The target is arsenate reductase, with the sequence: MLKKCNLCLFNFLVNFLAMQHIFYLSTCDTCKRILKDIEAPADFILQDIKKDPITAEQLEKMKDLSGSYEALFSRRARLYKERNLKDQQLKEEDYKKLILEHYTFLKRPVIINDQKIFIGNTAKTTQEAKNSIHG

The starting binder is a nanobody, numbered sequentially along its chain: ELQLVESGGGLVQAGGSLTVSCAASGFTMRDYFMGWSRQAPGKERELVAGIARSGRTIYADTVKGRFTISRDNAKNTLYLQMNSLKPEDTAMYYCARIRVSRRRRHVDIYWGQGTQVTVSG

Predicted starting complex, target first:
């Protein structure tokens, strides 16, 4: 077993492999089914966003690939309804704040393969992600 | 039955070139981050080159521009081409199968037995 360097190597490789990353929710049956269907290779990082919340840096990377925070924002969250957000004119800054405030505001899964991002749970998006990863 | 067998080590003069190989069995090399590490006497083992499943490569600064990692998935074999060798490159070179477990915050490494590279001169 490596001495203290295992954690050092882990941190280095996590940074190197950040471009192969799946953000999901383990309590979401749809997410789990999609993860099983995708069959991501062993070098993908799987992050349960409830247990290991996304960072501002991770969200910035997602936005750089998606083009907007709105593309990442889930209107299906209970808090969306409870806070009457439908009746508000949300801007990019608002979407960013809400996603960082509570994990349920992030659409899921979010799949990053190098320079490509695949957001959400539709069959079309899932197939596109599979093609990108295995193709 | 999982096995990594390195070969191709030997004695080489400074400035010379050498290729070391690693034959894998018991698993499909394509599915893993594979790497080469080296250990000189009295020093810690260091990762010198790695290759991700996608083909992306990384190198330690001390070998960048001189060493090239490559993989032949059909032969299930990993290579390290070492050019412009220096005496400080003298070490036991180990093939590694590397798996990152973010959930466990741990790197699982399966090591080969190593092949000695000695650079004289």
């Amino acid at each position: 077993m490596l001495k203290k360097c295992n954690l050092c190597l882990f941190n280095f490789l996590v940074n190197f492999l950040a471009m192969q990353h799946i953000f999901y929710l383990s309590t979401c049956d749809t997410c789990k089914r999609i993860l099983k269907d995708i069959e991501a290779p062993a070098d993908f990082i799987l992050q349960d966003i409830k247990k290991d919340p996304i960072t501002a840096e991770q969200l910035e990377k997602m936005k750089d690939l998606s083009g907007s925070y709105e593309a990442l924002f889930s209107r299906r969250a209970r808090l969306y309804k409870e806070r009457n957000l439908k009746d508000q004119q949300l801007k990019e800054e608002d979407y960013k704040k809400l996603i960082l405030e509570h994990y349920t505001f992030l659409k899921r899964p979010v799949i990053i393969n190098d320079q490509k991002i695949f957001i959400g749970n539709t069959a079309k998006t899932t197939q596109e992600a599979k093609n990108s990863i295995h193709g | 039955e999982l096995q990594l067998v390195e070969s191709g080590g030997g004695l080489v003069q400074a400035g010379g070139s050498l290729t070391v190989s690693c034959a894998a069995s018991g698993f499909t090399m394509r599915d893993y981050f594979m790497g080469w590490s080296r250990q000189a006497p009295g020093k810690e083992r260091e990762l010198v080159a790695g290759i991700a499943r996608s083909g992306r490569t990384i190198y330690a600064d001390t070998v960048k521009g001189r060493f090239t990692i490559s993989r032949d998935n059909a032969k299930n074999t990993l290579y390290l081409q070492m050019n412009s060798l220096k005496p400080e490159d003298t070490a036991m070179y180990y093939c590694a199968r590397i798996r990152v477990s973010r959930r466990r915050r741990h790197v699982d490494i399966y090591w080969g037995q190593g092949t000695q590279v000695t650079v004289s001169g």

All structures and effects on binding described here are computed predictions rather than measurements.

Upon the first step, R53K/V107I, the complex with the target is predicted to form less readily. Both swaps are conservative, keeping a positive charge in CDR2 and a branched hydrophobic side chain in CDR3. Neither the starting design nor this variant can be placed reliably on the target, so no contact explains the decline. The starting design serves as the current lead.

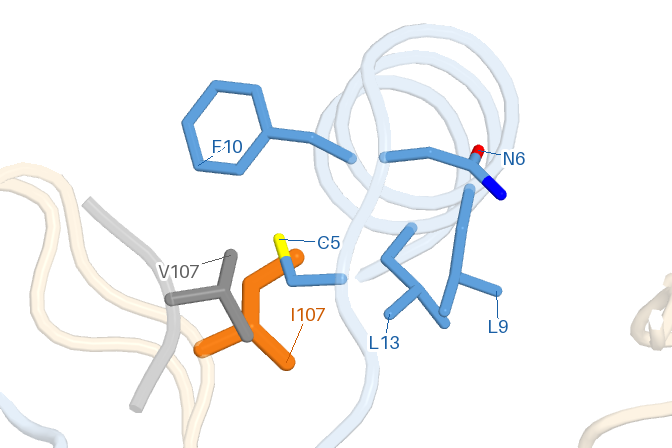
V107I is shown with the old side chain in gray, the new one in orange, and target residues including Asn6, Leu9, Phe10 and Leu13 in blue. These views use one predicted model apiece and draw its polar contacts as dashes; only those that persist from model to model count as bonds in the text.

The likely effect of R56Q/H106I is that binding gets weaker. CDR2 loses a positive charge, and CDR3 trades a polar ring for an aliphatic side chain. The binding mode remains uncertain, neither swap can be singled out, and both are dropped.

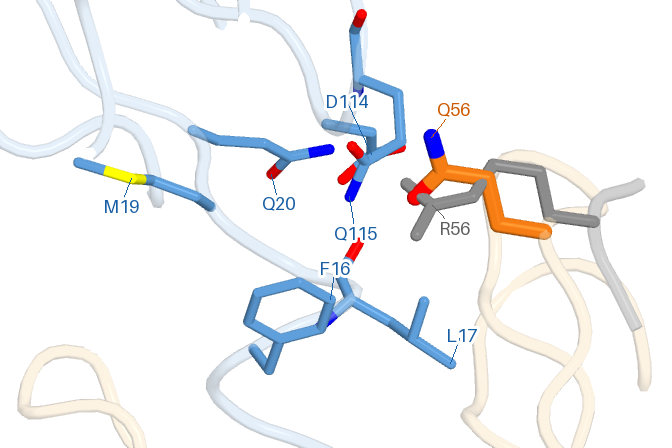
R56Q is shown with target Phe16, Leu17, Met19 and Gln20.

F33L/R102H in the binder is expected to leave affinity for the target about where it was. The step removes an aromatic ring from CDR1 and puts a shorter, mostly neutral side chain in CDR3. No dependable pose emerges, and the current lead stays.

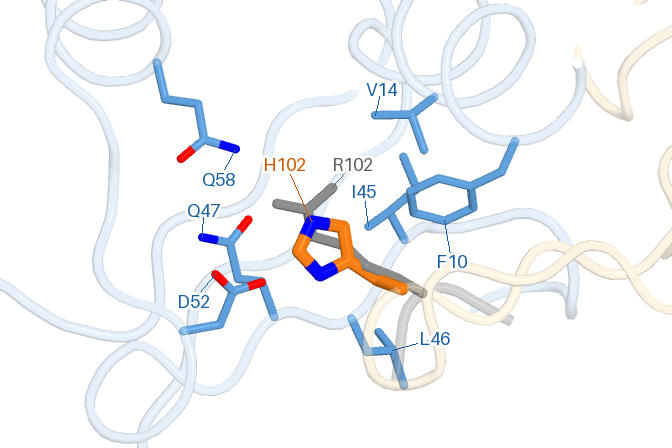
R102H appears alongside target Phe10, Val14, Ile45, Gln47 and Asp52.

Upon D31M, in CDR1, the modelled complex forms about as readily as before. Contacts can be read for this variant, in which Met31 rests against target Pro41 and His134. A flexible nonpolar side chain is a reasonable partner for those rings, but it brings no clear gain here and is not kept.

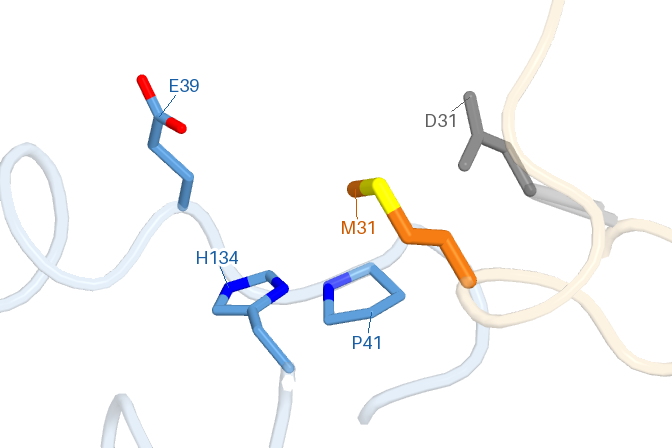
D31M is shown with target Glu39, Pro41 and His134.

The predicted effect of I58F is that binding gets neither stronger nor weaker. This CDR2 position stays hydrophobic while becoming larger and aromatic. The binder's placement is unresolved with either residue, and the starting design remains the current lead.

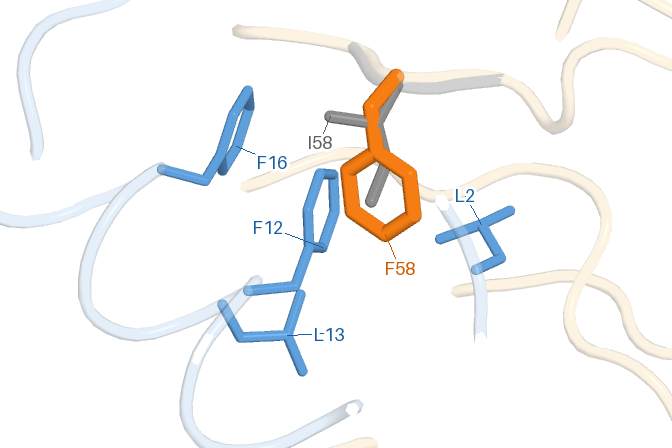
I58F is shown with target Leu2, Phe12, Leu13 and Phe16, the old binder superimposed on the new pose.

V100W/V107M in the binder is expected to lower affinity for the target. Two compact CDR3 valines give way to larger side chains. The extra bulk may be hard to accommodate, although there is no trustworthy pose against which to check this, and the pair is discarded.

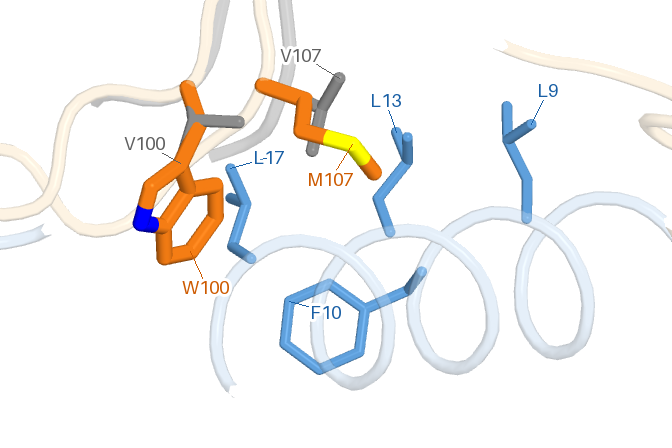
V100W/V107M is shown with target Leu9, Phe10, Leu13 and Leu17, the old binder overlaid on the new pose.

Upon A52H/V107Y, the complex is computed to form less readily. Rings replace small side chains in CDR2 and CDR3, the pose stays undefined, and neither swap is retained. Every replacement of binder Val107 so far has accompanied a decline, which hints that valine suits the position, but each came with a second swap that could be responsible.

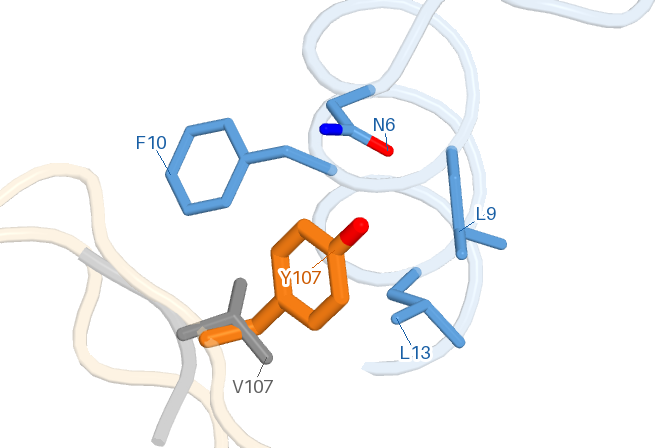
V107Y appears with target Asn6, Leu9, Phe10 and Leu13.

The expected effect of F33L/R102V is that binding stays much the same. This variant does take up a defined position, with Leu33 of CDR1 against Leu13, Phe16 and Leu17 on a target helix, and Val102 of CDR3 against Ile45 on a target strand. These hydrophobic pairings are chemically sensible, yet they do not displace the current lead.

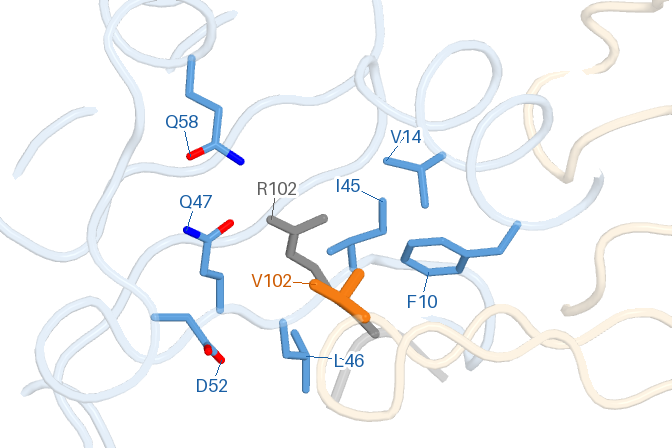
R102V is shown with target Phe10, Val14, Ile45 and Gln47.

R53Q/S54T in the binder is expected to leave affinity essentially intact. The swaps remove a charge and add a methyl group at adjacent CDR2 positions. They leave the binding mode as uncertain as that of the starting design and are not carried forward.

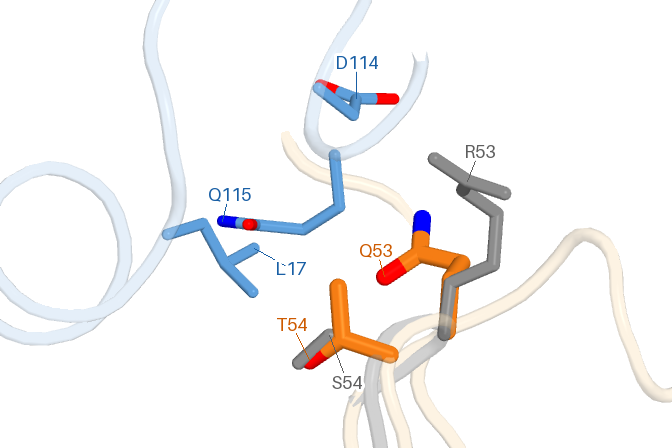
R53Q/S54T is shown with target Leu17, Asp114 and Gln115, the old binder superimposed on the new pose.

Upon R102Y/R103E, the complex is predicted to form far more readily. Where the two CDR3 arginines had no assignable partners, Tyr102 now lies against target Phe10, Val14, Ile45, Gln47 and Asp52 and hydrogen-bonds to Gln58, while Glu103 makes a salt bridge with target Lys51.

Tyrosine seems well matched to this mixed site between helix and strand, offering a ring to the nonpolar residues and a hydroxyl to the polar ones. Glutamate complements a lysine that arginine would tend to repel, and both swaps break up a run of positive charges in the binder loop. The credit cannot be divided between them, and the double variant becomes the current lead.

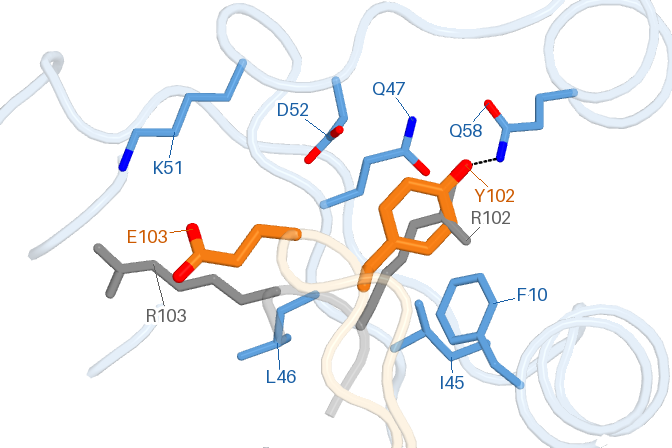
R102Y/R103E is shown with target Phe10, Ile45, Gln47, Lys51, Asp52 and Gln58.

The computed effect of R105T is that binding gets much weaker. In the current lead, Arg105 of CDR3 leans on target Phe10 and forms a salt bridge with target Asp52, whereas the threonine variant can no longer be positioned with confidence. Threonine has neither the reach nor the charge of arginine, so the swap probably removes an anchor of the loop. Arg105 is kept.

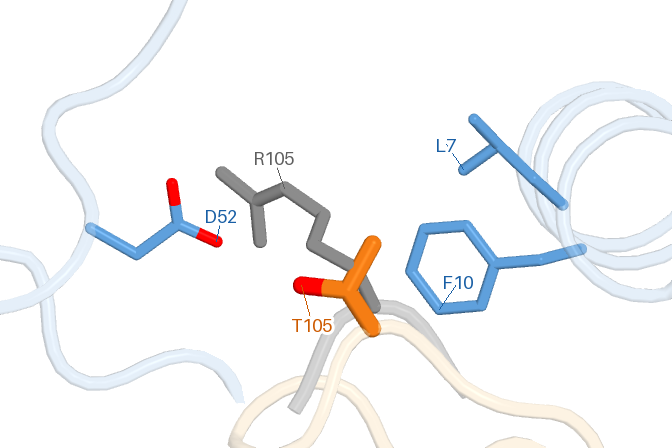
R105T appears with target Leu7, Phe10 and Asp52.

Y102R/R105P in the binder is expected to lower affinity sharply. The step removes both the ring of Tyr102 and the charge through which Arg105 pairs with target Asp52, and a reliable pose is again lost. Proline may also constrain the CDR3 backbone unfavorably. Since replacing Arg105 alone was already very costly, the share due to Y102R is unclear. The current lead is unchanged.

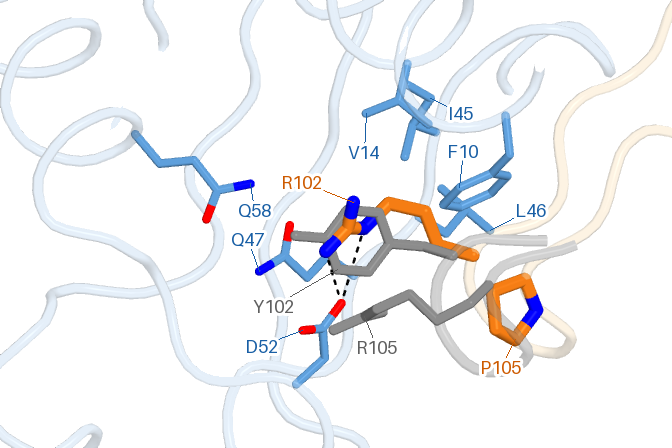
The Y102R/R105P variant is shown with target Phe10, Val14, Ile45, Gln47 and Asp52.

Upon D31M/I58F, the modelled complex forms more readily. In CDR1, Met31 does what Asp31 did, touching target Pro41 and making backbone-to-backbone hydrogen bonds with Ala42 and Asp43 in the same loop. In CDR2, Phe58 keeps the contacts of Ile58 with target Phe12 and Phe16 and exchanges Leu2 for Leu13.

An aromatic ring may fit this phenylalanine-rich helical surface better, and methionine may help by removing a negative charge near target Asp43. Either or both could account for the gain. Each was neutral alone in the starting design, which suggests that the benefit needs the remodelled CDR3 or the two swaps together. Both enter the current lead.

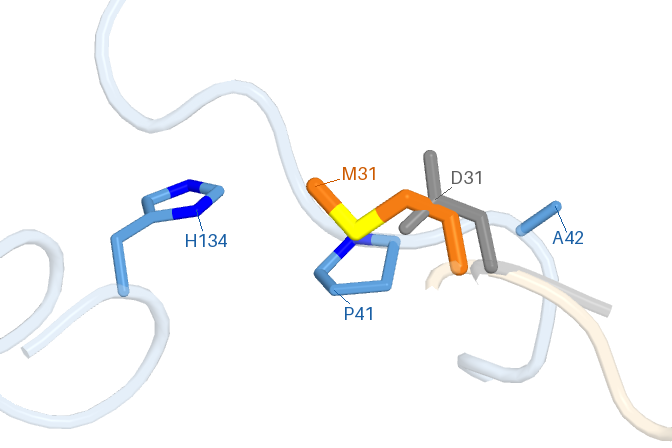
D31M is shown with target Pro41, Ala42 and His134.

The predicted effect of Y32T is that binding gets far weaker. Tyr32 of CDR1 lies against target Ala42, while the smaller threonine finds no consistent partner. The backbone hydrogen bond between binder Met31 and target Ala42 also disappears, as does the contact of binder Leu47 with target Leu9. The ring thus appears to help seat the binder beyond its own modest contact, and it is retained.

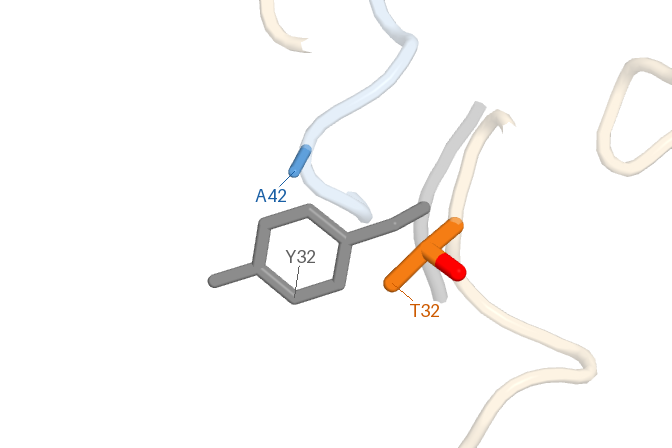
Y32T is shown with target Ala42.

R53S in the binder is expected to raise affinity for the target. Arg53 of CDR2 looks well engaged, with a salt bridge to target Asp43 and hydrogen bonds to Asn113 and the backbone of Ile133. Serine gives these up, but it keeps the contact with target Pro41 and the backbone hydrogen bond to Asp43, and its hydroxyl also bonds to Asp43.

Elsewhere, binder Phe33 meets target Asp43, framework Glu44 meets target Lys4, and Tyr102 gains a hydrogen bond to target Gln47. Binder Leu47, Phe58 and Arg99 lose touch with target Leu9, Leu13 and Ala42, respectively. A small polar residue may let the binder settle more comfortably against the target loop, outweighing the lost salt bridge. Ser53 joins the current lead.

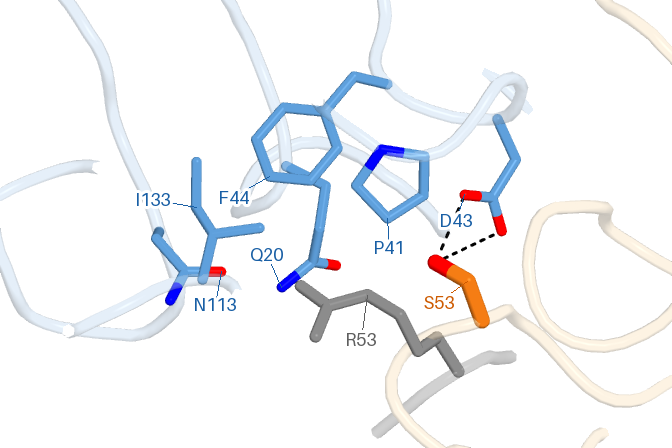
R53S appears with target Pro41, Asp43, Asn113 and Ile133.

Upon I109F, the complex is computed to form about as readily. Ile109 of CDR3 only grazes target Leu9, and phenylalanine makes fuller contact with it. Binder Phe58 regains target Leu13, while binder Glu44 parts from target Lys4. Added packing at this position seems to be worth little, and the swap is not adopted.

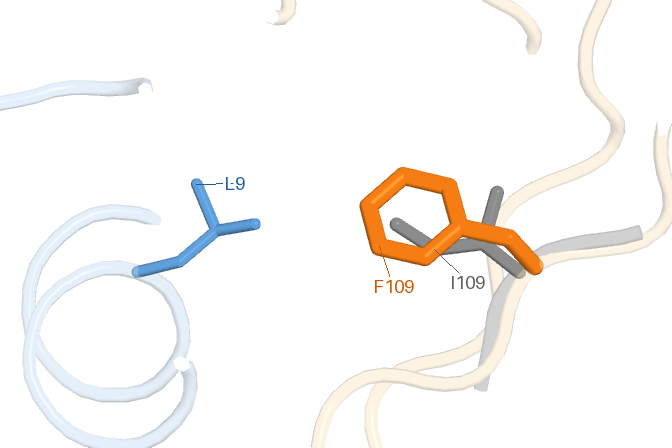
I109F is shown with target Leu9.

The expected effect of Y102R/I109F is that binding gets weaker. Arg102 still touches target Ile45, hydrogen-bonds to Gln47 and adds a salt bridge with Asp52, but it lacks the tyrosine's contacts with Phe10, Val14 and Gln58. The salt bridges from binder Glu103 to target Lys51 and from binder Arg105 to target Asp52 are both lost. Phe109 again meets target Leu9, and binder Phe58 and Val100 pick up target Leu13 and Leu17.

Because I109F alone was neutral, Y102R is the probable cause. Arginine may cover the nonpolar part of the site poorly while competing with Arg105 for the same aspartate. The current lead stands.

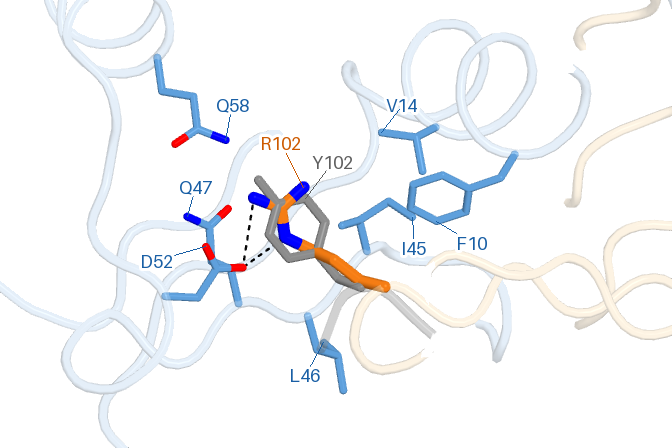
Y102R is shown with target Phe10, Val14, Ile45, Gln47, Asp52 and Gln58.

F33L/S101D in the binder is expected to leave affinity roughly intact. Leu33 of CDR1 keeps the contacts of Phe33 with target Leu13 and Asp43 but loses Phe16, which binder Ala52 now touches. Asp101 of CDR3, like the serine before it, merely brushes target Phe10. Binder Leu47 regains target Leu9, and Ser53 adds a hydrogen bond to target Gln20. These small changes may offset one another, and the pair is not kept.

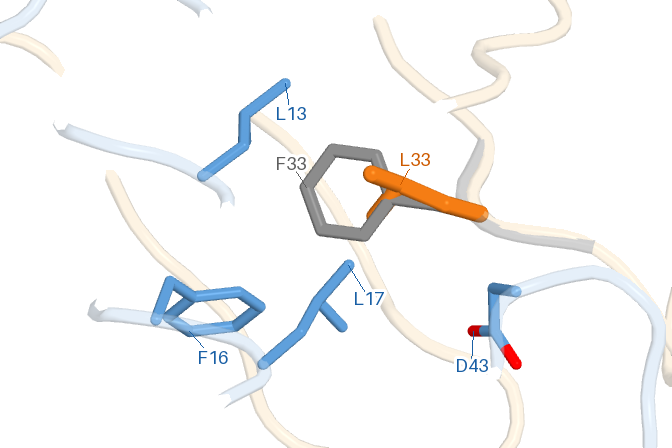
F33L appears with target Leu13, Phe16, Leu17 and Asp43.

The best design overall carries D31M/R53S/I58F/R102Y/R103E. It has a confidently modelled interface and is predicted to bind far better than the starting nanobody.

Its sequence is: ELQLVESGGGLVQAGGSLTVSCAASGFTMRMYFMGWSRQAPGKERELVAGIASSGRTFYADTVKGRFTISRDNAKNTLYLQMNSLKPEDTAMYYCARIRVSYERRHVDIYWGQGTQVTVSG

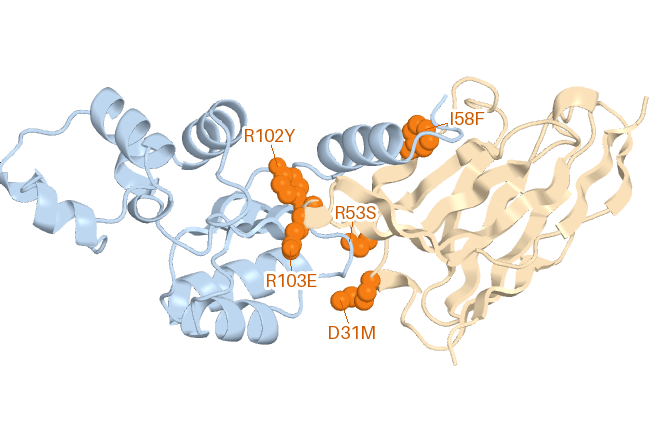
The whole final complex is shown with the target in pale blue, the binder in pale orange, and the side chains that differ from the start as orange spheres.

Taken together, the predictions favor a CDR3 that combines aromatic packing with well-placed charges. Position 102 is best served by tyrosine, which spans target Phe10, Val14 and Ile45 and hydrogen-bonds to Gln47 and Gln58. Beside it, an acidic residue at 103 pairs with target Lys51, and arginine at 105 pairs with target Asp52. The target helix from Leu9 to Phe16 is covered by the hydrophobic binder residues Phe33, Phe58, Val100 and Val107, flanked by hydrogen bonds from His106 to target Asn6 and from Arg56 to the backbone of target Phe16, although the separate worth of these contacts is not established. At the target loop from Pro41 to Asp43, the favored binder offers backbone hydrogen bonding from Met31, an aromatic ring at 32 and a small hydroxyl side chain at 53.

The predictions argue most strongly against shortening Tyr32 or Arg105 to threonine, and they also disfavor arginine at 102. Enlarging Val100 or Val107 looks unhelpful, though that evidence comes only from paired swaps without a reliable pose. Extra contacts are not in themselves a predicted gain, since phenylalanine at 109 adds packing to no clear effect, and serine at 53 is preferred to a more extensively bonded arginine.